The surface covered by this binder was made mostly of helices, with a few loops at one edge. Part of it was greasy, lined with leucine, isoleucine and valine; part was polar, with acidic side chains, a histidine and exposed loop backbone. It belonged to the antitermination protein from Rheinheimera, a member of a class of proteins that let RNA polymerase read through stop signals. The binder was a minibinder of 63 residues. Every structure and every verdict below was computed; no affinity was measured.

Target sequence: MVMSVERLFSRQCPKSITGDPSMFRKSANPMTGEDVLGILGQVQHREPLGAAVLDAQIAQDKNARAKCVGTLQAYLASTGVNDNLAFALAEAATAEVCDSPACKKCHGTGSILSKEHSKFVECPRCNGVGRYIPSQRELHQMVCHLLPAEQAVTRYEFNKKWYDVYMGCVDKLHRAAGQAGQCARVLLDGMDV
Starting binder sequence: DLDRILRLLKYAMFRLEFVGHDFDFRELKSMSSGDLLDLIVDAIFDYTTTRYQRWKKRRKRID

Structure prediction before any mutation:
């Protein structure tokens, strides 16, 4: 596993072992623990949903996960979705983003080593996704399981009306997580003076 | 606080399997707090970008 950290930082060139060592030294003044706390606090302030998504995904923080569900549910309610359906959609979307297990074949990478060519190819089990993503049918079943029986929606209504609403919720969580990551990167770069 | 940062990095490596690569923990122990935060922030950025791009591609396929 030698050079894994350097390859991660380069992203594009795994052979740049003796490359620019300044990649790991961004400032003449090393960061303190106080500086780290400042950045983390600023990310939570500026991007509260994204920080919650990351905490739920990476640290398995149940309170952060509950915040993701609550934020989505409140958003859906504000658009006129009834509270039970809003919860069911929010819970299902949060489960996809935060709870989805890594693909067992590629271990989350989306690729596997081809024995024939000694190179990485797209994982055939997950089709490059790296994680489980439920089908429309499975989503309909999950959402209806979370609803009172008298409020269940037909498969036709779900596919026509609620599937796109669900996909918007998943998109919102992913974009929020990316915005939190971007926020952290911007703040860190700003401290390299 | 450093322990939280290391916990987050460990979970990111575990959950991502970091594009098929493992970190060398001996190198991580020798890093300063600033270097470690740099690594974690870049890892988080790559993780979120990768998850979003893969999800977007899948969304178009599912319809």
């Amino acid at each position: 596993m030698v050079m894994s950290v350097e390859r991660l930082f380069s992203r594009q060139c795994p052979k740049s072992i003796t490359g620019d060592p300044s990649m790991f030294r961004k400032s003449a003044n090393p960061m303190t623990g106080e500086d780290v706390l400042g950045i983390l606090g600023q990310v939570q302030h500026r991007e509260p949903l994204g920080a919650a998504v990351l905490d739920a995904q990476i640290a398995q923080d149940k309170n952060a996960r509950a915040k993701c569900v609550g934020t989505l549910q409140a958003y859906l309610a504000s658009t006129g979705v009834n509270d039970n359906l809003a919860f069911a959609l929010a819970e299902a979307a949060t489960a996809e983003v935060c709870d989805s297990p890594a693909c067992k074949k590629c271990h989350g990478t989306g690729s596997i080593l081809s024995k024939e060519h000694s190179k990485f190819v797209e994982c055939p089990r997950c089709n490059g996704v790296g994680r489980y993503i439920p089908s429309q049918r499975e989503l309909h079943q999950m959402v209806c399981h979370l609803l009172p029986a008298e409020q269940a929606v037909t498969r036709y209504e779900f596919n026509k009306k609620w599937y796109d609403v669900y996909m918007g919720c998943v998109d919102k969580l992913h974009r929020a997580a990316g915005q939190a990551g971007q926020c952290a990167r911007v703040l860190l770069d700003g401290m390299d003076v | 606080d450093l322990d939280r940062i290391l916990r987050l990095l460990k979970y990111a490596m575990f959950r991502l399997e970091f594009v098929g690569h493992d970190f060398d923990f001996r190198e991580l122990k020798s890093m300063s707090s600033g270097d470690l935060l740099d690594l974690i922030v870049d890892a988080i950025f790559d993780y979120t970008t990768t998850r979003y791009q893969r999800w977007k591609k899948r969304r178009k396929r599912i319809d």

In the starting model, the binder's helix 3 did most of the work. Its Leu37, Val41 and Ile44 lay against the target's nonpolar patch, which included Val36, Ile39, Leu54 and Leu188. Further along, Arg51, Tyr52, Arg54 and Trp55 reached the polar region, where the target offered Glu96, Asp171, His174 and the backbone of its loops. Helix 1 added Tyr11, against the target's Ile58. This starting design was the first lead, and each variant was compared with the lead current at the time.

### Phenylalanine 45 to lysine

Phe45 sat on the binder's helix 3, where its ring rested against the target's Gln182, with the target's Arg185 close by. The mutation replaced the ring with a long, positively charged chain.

Binding to the target under this mutation was predicted to be severely impaired, and the starting design remained the current lead. The model gave no reliable placement for Lys45, so its new contacts could not be read. A likely reason is charge: a lysine here would face the target's arginine, and like charges repel.

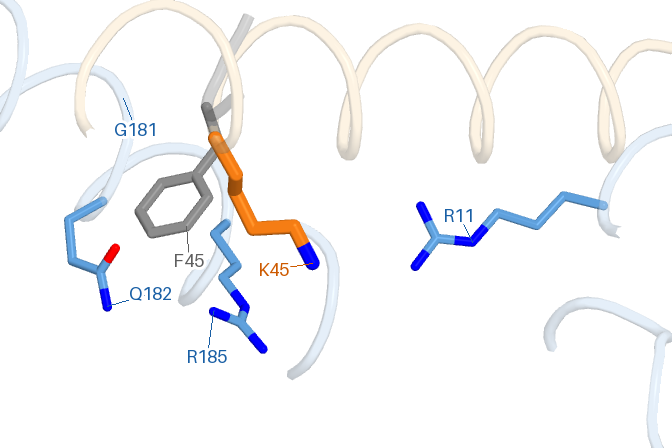
Close-up of phenylalanine 45 to lysine, with the old side chain in gray, the new one in orange and the target's Arg11, Gly181, Gln182 and Arg185 in blue. Each close-up shows one of several predicted models, with close polar atoms joined by dashes; the discussion ignores those that don't recur across predictions.

### Glutamate 27 to asparagine with leucine 39 to phenylalanine

Two mutations came together. Glu27, on the binder's helix 2, had no steady contact with the target. Leu39, on helix 3, lay against the target's Leu8.

Adding this pair to the binder was expected to make binding no different, and the current lead stayed in place. Asn27 still made no steady contact, and Phe39 still covered the target's Leu8, although the pose shifted. At position 39 one nonpolar side chain had replaced another, which probably kept the character of that contact.

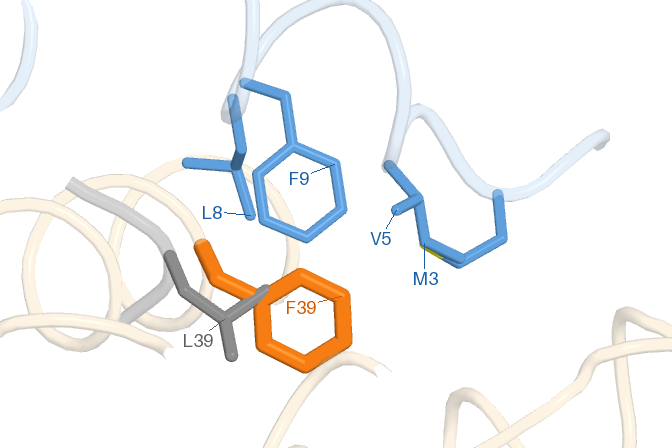
Close-up of leucine 39 to phenylalanine, near the target's Met3, Val5, Leu8 and Phe9.

### Tryptophan 55 to arginine

Trp55, on the binder's helix 3, hydrogen-bonded to the target's Glu96 and lay across Met167, Val170, Asp171 and His174. The mutation exchanged this broad aromatic side chain for a slender, positively charged one.

The predicted outcome, with the current lead as the point of comparison, was a large loss, so tryptophan was kept. No dependable pose emerged for Arg55. Two acidic target residues nearby might seem to invite a positive charge, but that apparently could not make up for the lost aromatic surface.

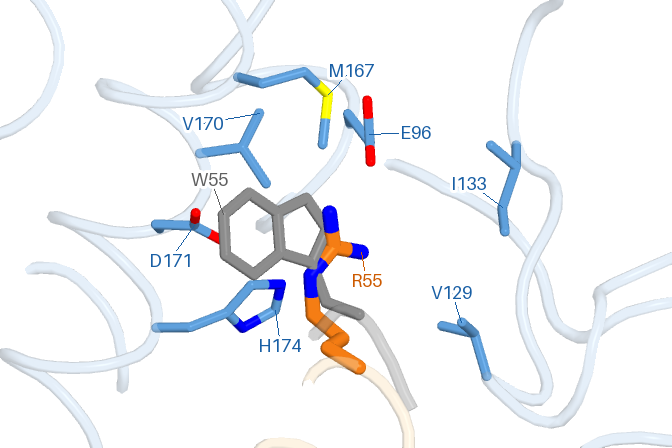
Close-up of tryptophan 55 to arginine, with the target's Glu96, Val129, Ile133, Met167, Val170, Asp171 and His174.

### Glutamate 27 to arginine

This variant returned to Glu27 on helix 2, which had no steady contact with the target. The mutation reversed its charge from negative to positive.

With the binder carrying arginine 27, the complex was predicted to be about as stable as before, and the current lead did not change. Arg27 made no steady contact either, though the pose moved somewhat. With no partner on the target before or after, the side chain's charge probably had little to act on.

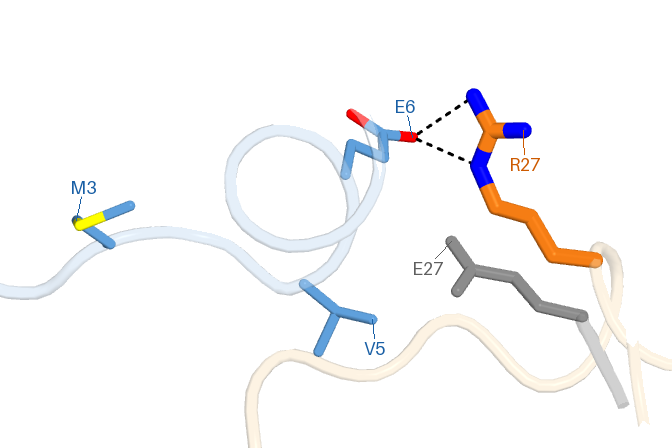
Close-up of glutamate 27 to arginine, with the target's Met3, Val5 and Glu6.

### Phenylalanine 18 to tyrosine with tyrosine 47 to aspartate

Phe18, on the binder's helix 1, had no steady contact with the target. Tyr47, on helix 3, placed its ring against the target's Ile58. The first mutation added a hydroxyl group; the second replaced an aromatic side chain with a short, negatively charged one.

Introducing the pair brought a steep predicted decline in binding, and neither mutation was carried forward. Neither new side chain could be placed with confidence. Aspartate is a poor match for a nonpolar isoleucine, which may explain much of the result, but the two mutations were not separated.

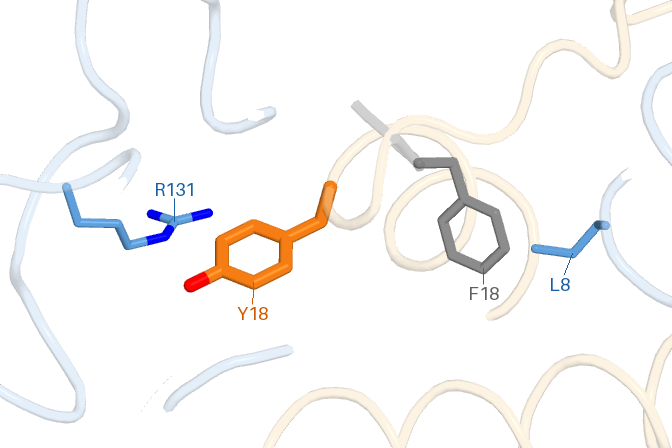
Close-up of phenylalanine 18 to tyrosine, with the variant laid onto the earlier design's pose and the target's Leu8 and Arg131 shown.

### Valine 19 to glutamine with phenylalanine 45 to glutamate

Val19, on the binder's helix 1, had no steady contact with the target. Phe45 still rested against the target's Gln182, and this time the ring gave way to a negative charge.

Binding under these two mutations was predicted to be improved, and the variant became the current lead, carrying Gln19 and Glu45. Glu45 formed a salt bridge with the target's Arg185, while Gln19 touched nothing steadily. The pose also shifted: the binder's Ile5 reached the target's Leu8 and Gln12, and its Arg54 reached Gly110. Opposite charges at position 45 offer a plausible reason, although the pair was never split.

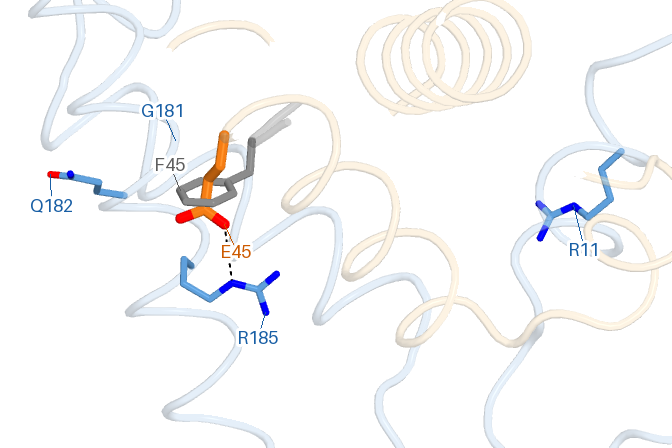
Close-up of phenylalanine 45 to glutamate, with the target's Arg11, Gly181, Gln182 and Arg185.

### Leucine 37 to phenylalanine with isoleucine 44 to glutamine

Both positions lay on the binder's helix 3, in the greasy part of the interface. Leu37 nestled among the target's Val36, Ile39 and Leu188, and Ile44 touched Leu54. One mutation enlarged a nonpolar side chain; the other made one polar.

Adding both was expected to make binding much weaker, and the current lead was retained. The model could not settle either new side chain. Polar glutamine against the target's leucine is one likely cause, but the larger ring at position 37 may have contributed.

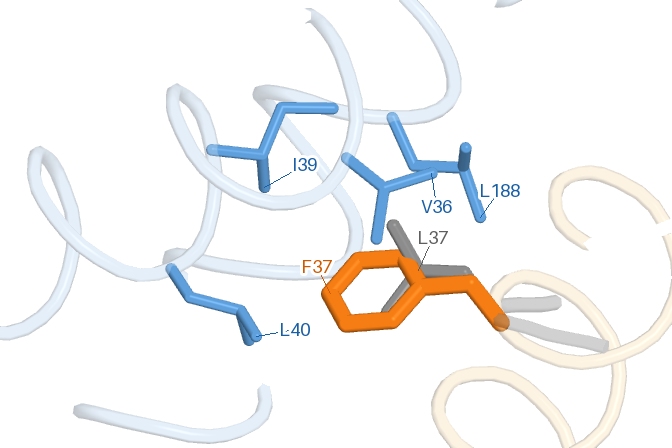
Close-up of leucine 37 to phenylalanine, with the variant laid onto the earlier design's pose and the target's Val36, Ile39, Leu40 and Leu188 shown.

### Leucine 9 to isoleucine with threonine 48 to valine

Leu9, on the binder's helix 1, had no steady contact with the target. Thr48, on helix 3, sat against two small target residues, Ala177 and Gly178. Both mutations were modest in size, and the second removed a hydroxyl group.

Measured against the current lead, the predicted outcome was a large loss, and both original residues stayed. Neither replacement had a trustworthy pose. The earlier contacts do not explain so strong an effect from such small changes, nor do they show which mutation mattered.

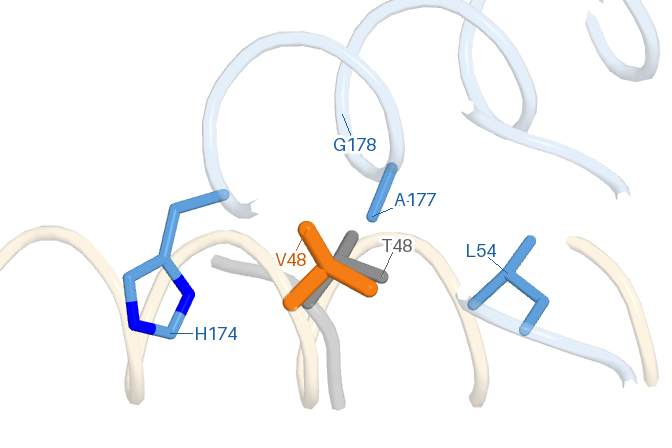
Close-up of threonine 48 to valine, with the target's Leu54, His174, Ala177 and Gly178.

### Phenylalanine 18 to alanine

Phe18 was tested here on its own. It still made no steady contact with the target, and the mutation cut its large ring down to a single methyl group.

With alanine 18 in the binder, the complex was predicted to be less stable, and the lead kept its phenylalanine. Ala18 only grazed the target's Thr109. Around it the pose rearranged: the binder's Arg4 gained a salt bridge with the target's Asp55, while Ile5 left Leu8 and Gln12 for Val36. Since Phe18 had little direct contact to lose, its bulk may have helped to support the binder's own shape.

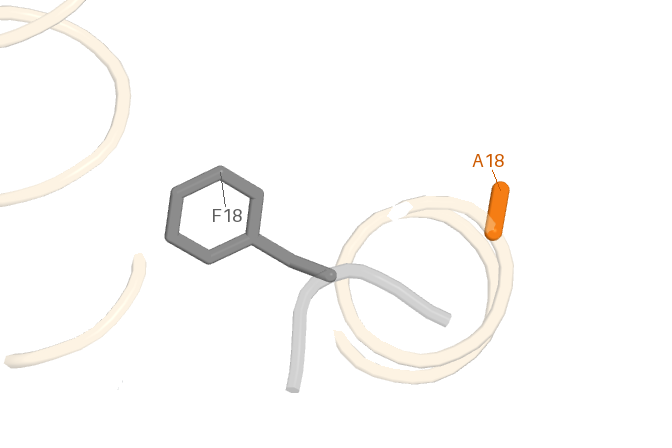
Close-up of phenylalanine 18 to alanine, with the old binder laid onto the new pose and no target residue close enough to be drawn.

### Arginine 4 to leucine

Arg4, near the start of the binder's helix 1, lay against the target's Leu37. The mutation traded its charge for a shorter, nonpolar side chain.

Introducing leucine 4 produced no clear shift in predicted binding, so arginine remained in the current lead. Leu4 touched the target's Val36, Leu37 and Leu40, a wider nonpolar contact than before. In the shifted pose, however, the binder's Ile5 lost Gln12 and its Tyr47 lost Gln57, so gains and losses may have roughly cancelled.

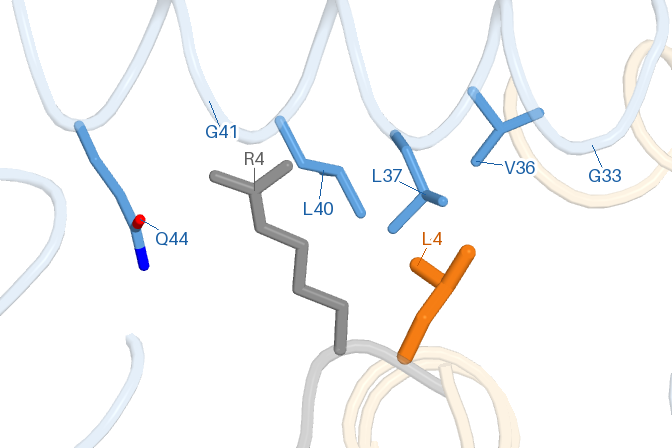
Close-up of arginine 4 to leucine, with the target's Gly33, Val36, Leu37, Leu40, Gly41 and Gln44.

### Serine 33 to alanine

Ser33 stood at the beginning of the binder's helix 3, lightly touching the target's Met31, Thr32, Gly33 and Val36. The mutation removed only its hydroxyl group.

Binding with alanine 33 was predicted to be improved, and the mutation joined Gln19 and Glu45 in the current lead. Ala33 grazed the same four target residues. Elsewhere contacts were lost, including those of the binder's Arg61 with the target's Glu122 and the backbone of Asn127, so the contact pattern does not account for the gain. Removing a polar group beside Val36 may have helped slightly.

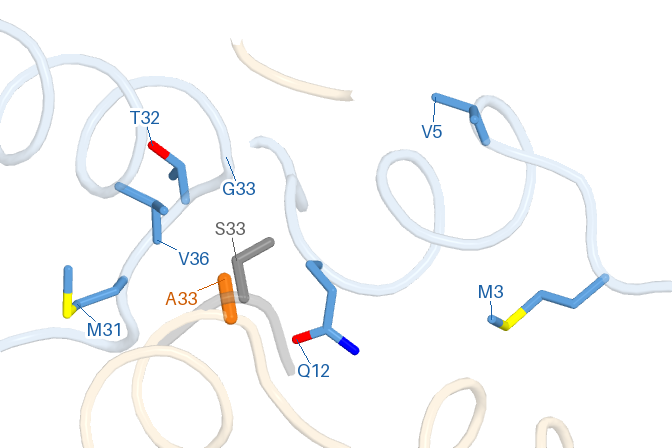
Close-up of serine 33 to alanine, with the target's Met3, Val5, Gln12, Met31, Thr32, Gly33 and Val36.

### Arginine 51 to glutamine

Arg51, on the binder's helix 3, hydrogen-bonded to the backbone of the target's Val97 and lay against Arg131 and His174. It therefore held a useful bond while sitting near a like charge. Glutamine is shorter and uncharged.

Adding this mutation was expected to make binding weaker, and Arg51 was kept. Gln51 only skimmed the target's Val129, Arg131 and His174, and the bond to Val97 was gone. The binder's Tyr47 gained a hydrogen bond to Gln57, but Phe18 lost its contact with Thr109. The shorter side chain probably gave up more than relief from the nearby arginine returned.

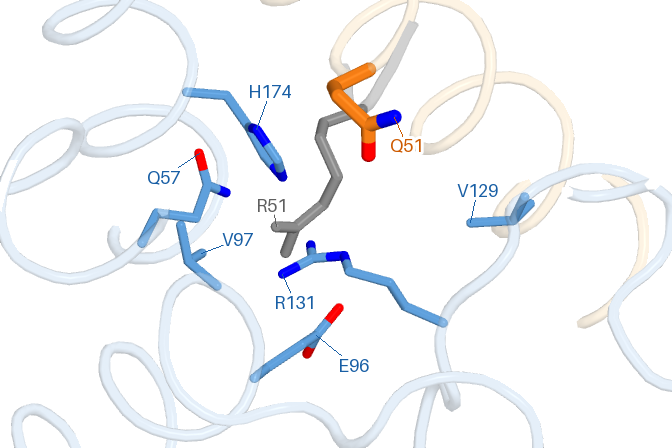
Close-up of arginine 51 to glutamine, with the target's Gln57, Glu96, Val97, Val129, Arg131 and His174.

### Arginine 15 to leucine

Arg15, on the binder's helix 1, had no steady contact with the target. The mutation replaced its long, charged side chain with a nonpolar one.

The predicted outcome against the current lead was a gain, and Leu15 was carried forward with Gln19, Ala33 and Glu45. Leu15 lightly touched the target's Ile58, a nonpolar match that may have helped. The pose shifted too: the binder's Tyr47 now met the target's Leu54 and hydrogen-bonded to Gln57, while Glu45 drew away from Arg185.

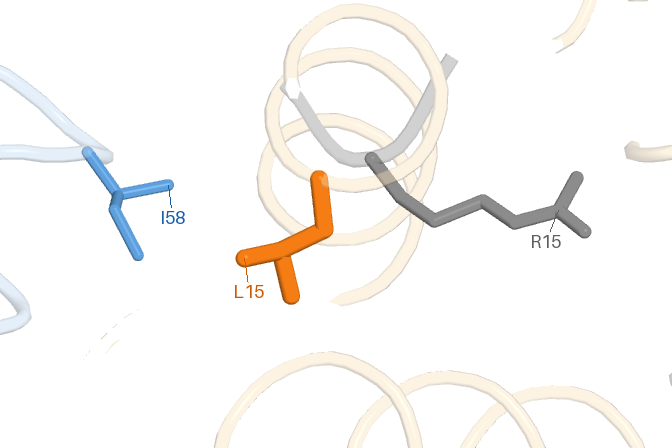
Close-up of arginine 15 to leucine, with the target's Ile58.

### Tryptophan 55 to lysine with aspartate 63 to threonine

Trp55 still hydrogen-bonded to the target's Glu96 and covered Val170, Asp171 and His174. Asp63, at the binder's far end, lightly touched the target's Tyr163.

With both mutations in the binder, the complex was predicted to be far less stable, and neither was kept. Lys55 did form a salt bridge with the target's Asp171 and still touched Val170 and His174. But the binder's Tyr52 lost its packing against Asp171 and His174, and Arg58 lost Val129. Thr63 merely brushed Gln136. The new salt bridge apparently did not replace what the aromatic ring had provided, though a share from position 63 cannot be excluded.

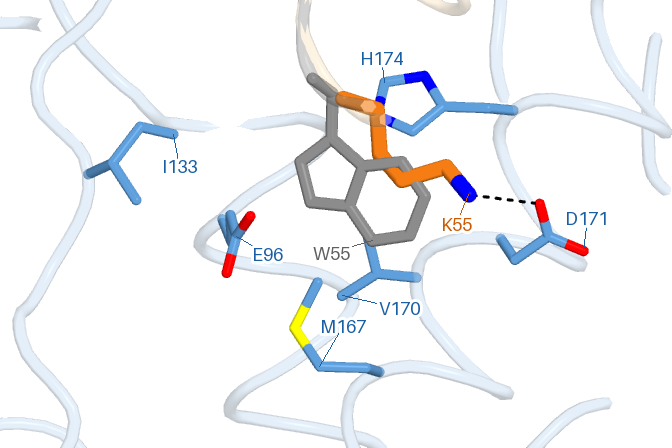
Close-up of tryptophan 55 to lysine, with the target's Glu96, Ile133, Met167, Val170, Asp171 and His174.

### Aspartate 22 to proline

Asp22 lay in a loop of the binder, without steady contact with the target. The mutation swapped a charged side chain for a compact, nonpolar ring.

Introducing proline 22 gave no real shift in predicted binding, and the current lead stood. Pro22 touched the target's Met1 and Val2, and the neighboring His21 reached Leu8. The contacts do not show why these additions brought no predicted benefit.

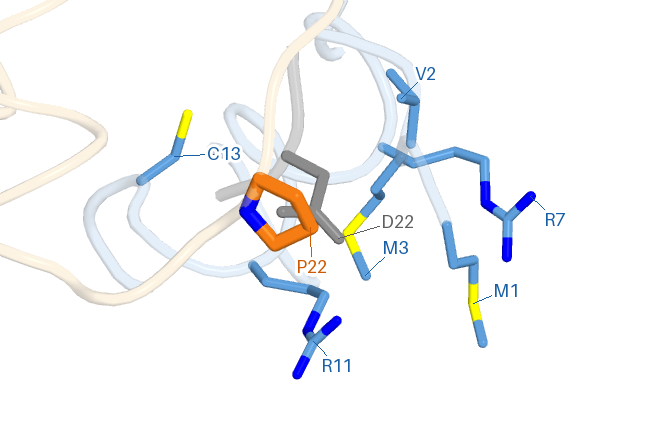
Close-up of aspartate 22 to proline, with the target's Met1, Val2, Met3, Arg7, Arg11 and Cys13.

### The final design

The best design overall was the arginine 15 to leucine variant. It carried four changes from the start, Leu15, Gln19, Ala33 and Glu45, and was predicted to bind far better than the starting design.

Final binder sequence: DLDRILRLLKYAMFLLEFQGHDFDFRELKSMSAGDLLDLIVDAIEDYTTTRYQRWKKRRKRID

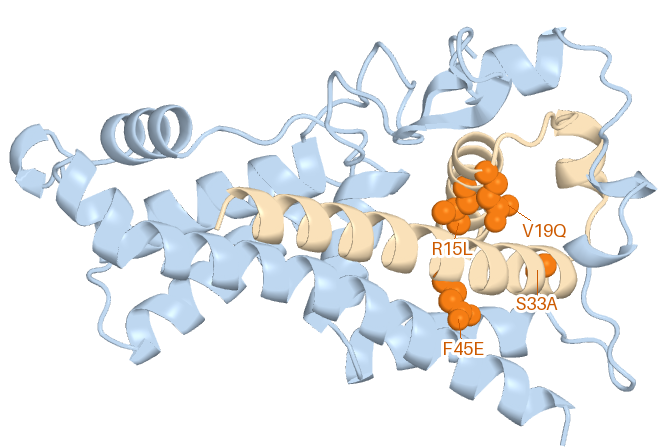
The whole final complex, with the target in pale blue, the binder in pale orange and the side chains that differ from the start as orange spheres.

### What this target wants from a binder

The predictions favored a helix with two faces of work. Toward the target's Val36, Ile39, Leu54 and Leu188, they favored nonpolar side chains such as Leu37, Val41 and Ile44. Changing 37 and 44 together was costly, though the blame cannot be divided. Leu39 seemed to tolerate another nonpolar residue.

Toward the target's Glu96, Asp171 and His174, position 55 called for tryptophan: both basic replacements fared far worse, one of them alone. Position 51 favored a long arginine that could reach the backbone of Val97. Tyr52 and Arg54 also made polar contacts there, but were never tested.

Near the target's Arg185, a positive charge at position 45 was best avoided. Glutamate looked favorable, but it arrived with Gln19, and its contact with Arg185 did not persist in the final model, where Asp42 made the salt bridge instead.

On helix 1, leucine suited position 15, and Phe18 was worth keeping despite its scant contact. Alanine suited position 33. Aspartate at 47 and valine at 48 are best treated with caution, since each failed only alongside another mutation. Positions 4, 22 and 27 appeared tolerant, and offered little predicted gain from the changes tried.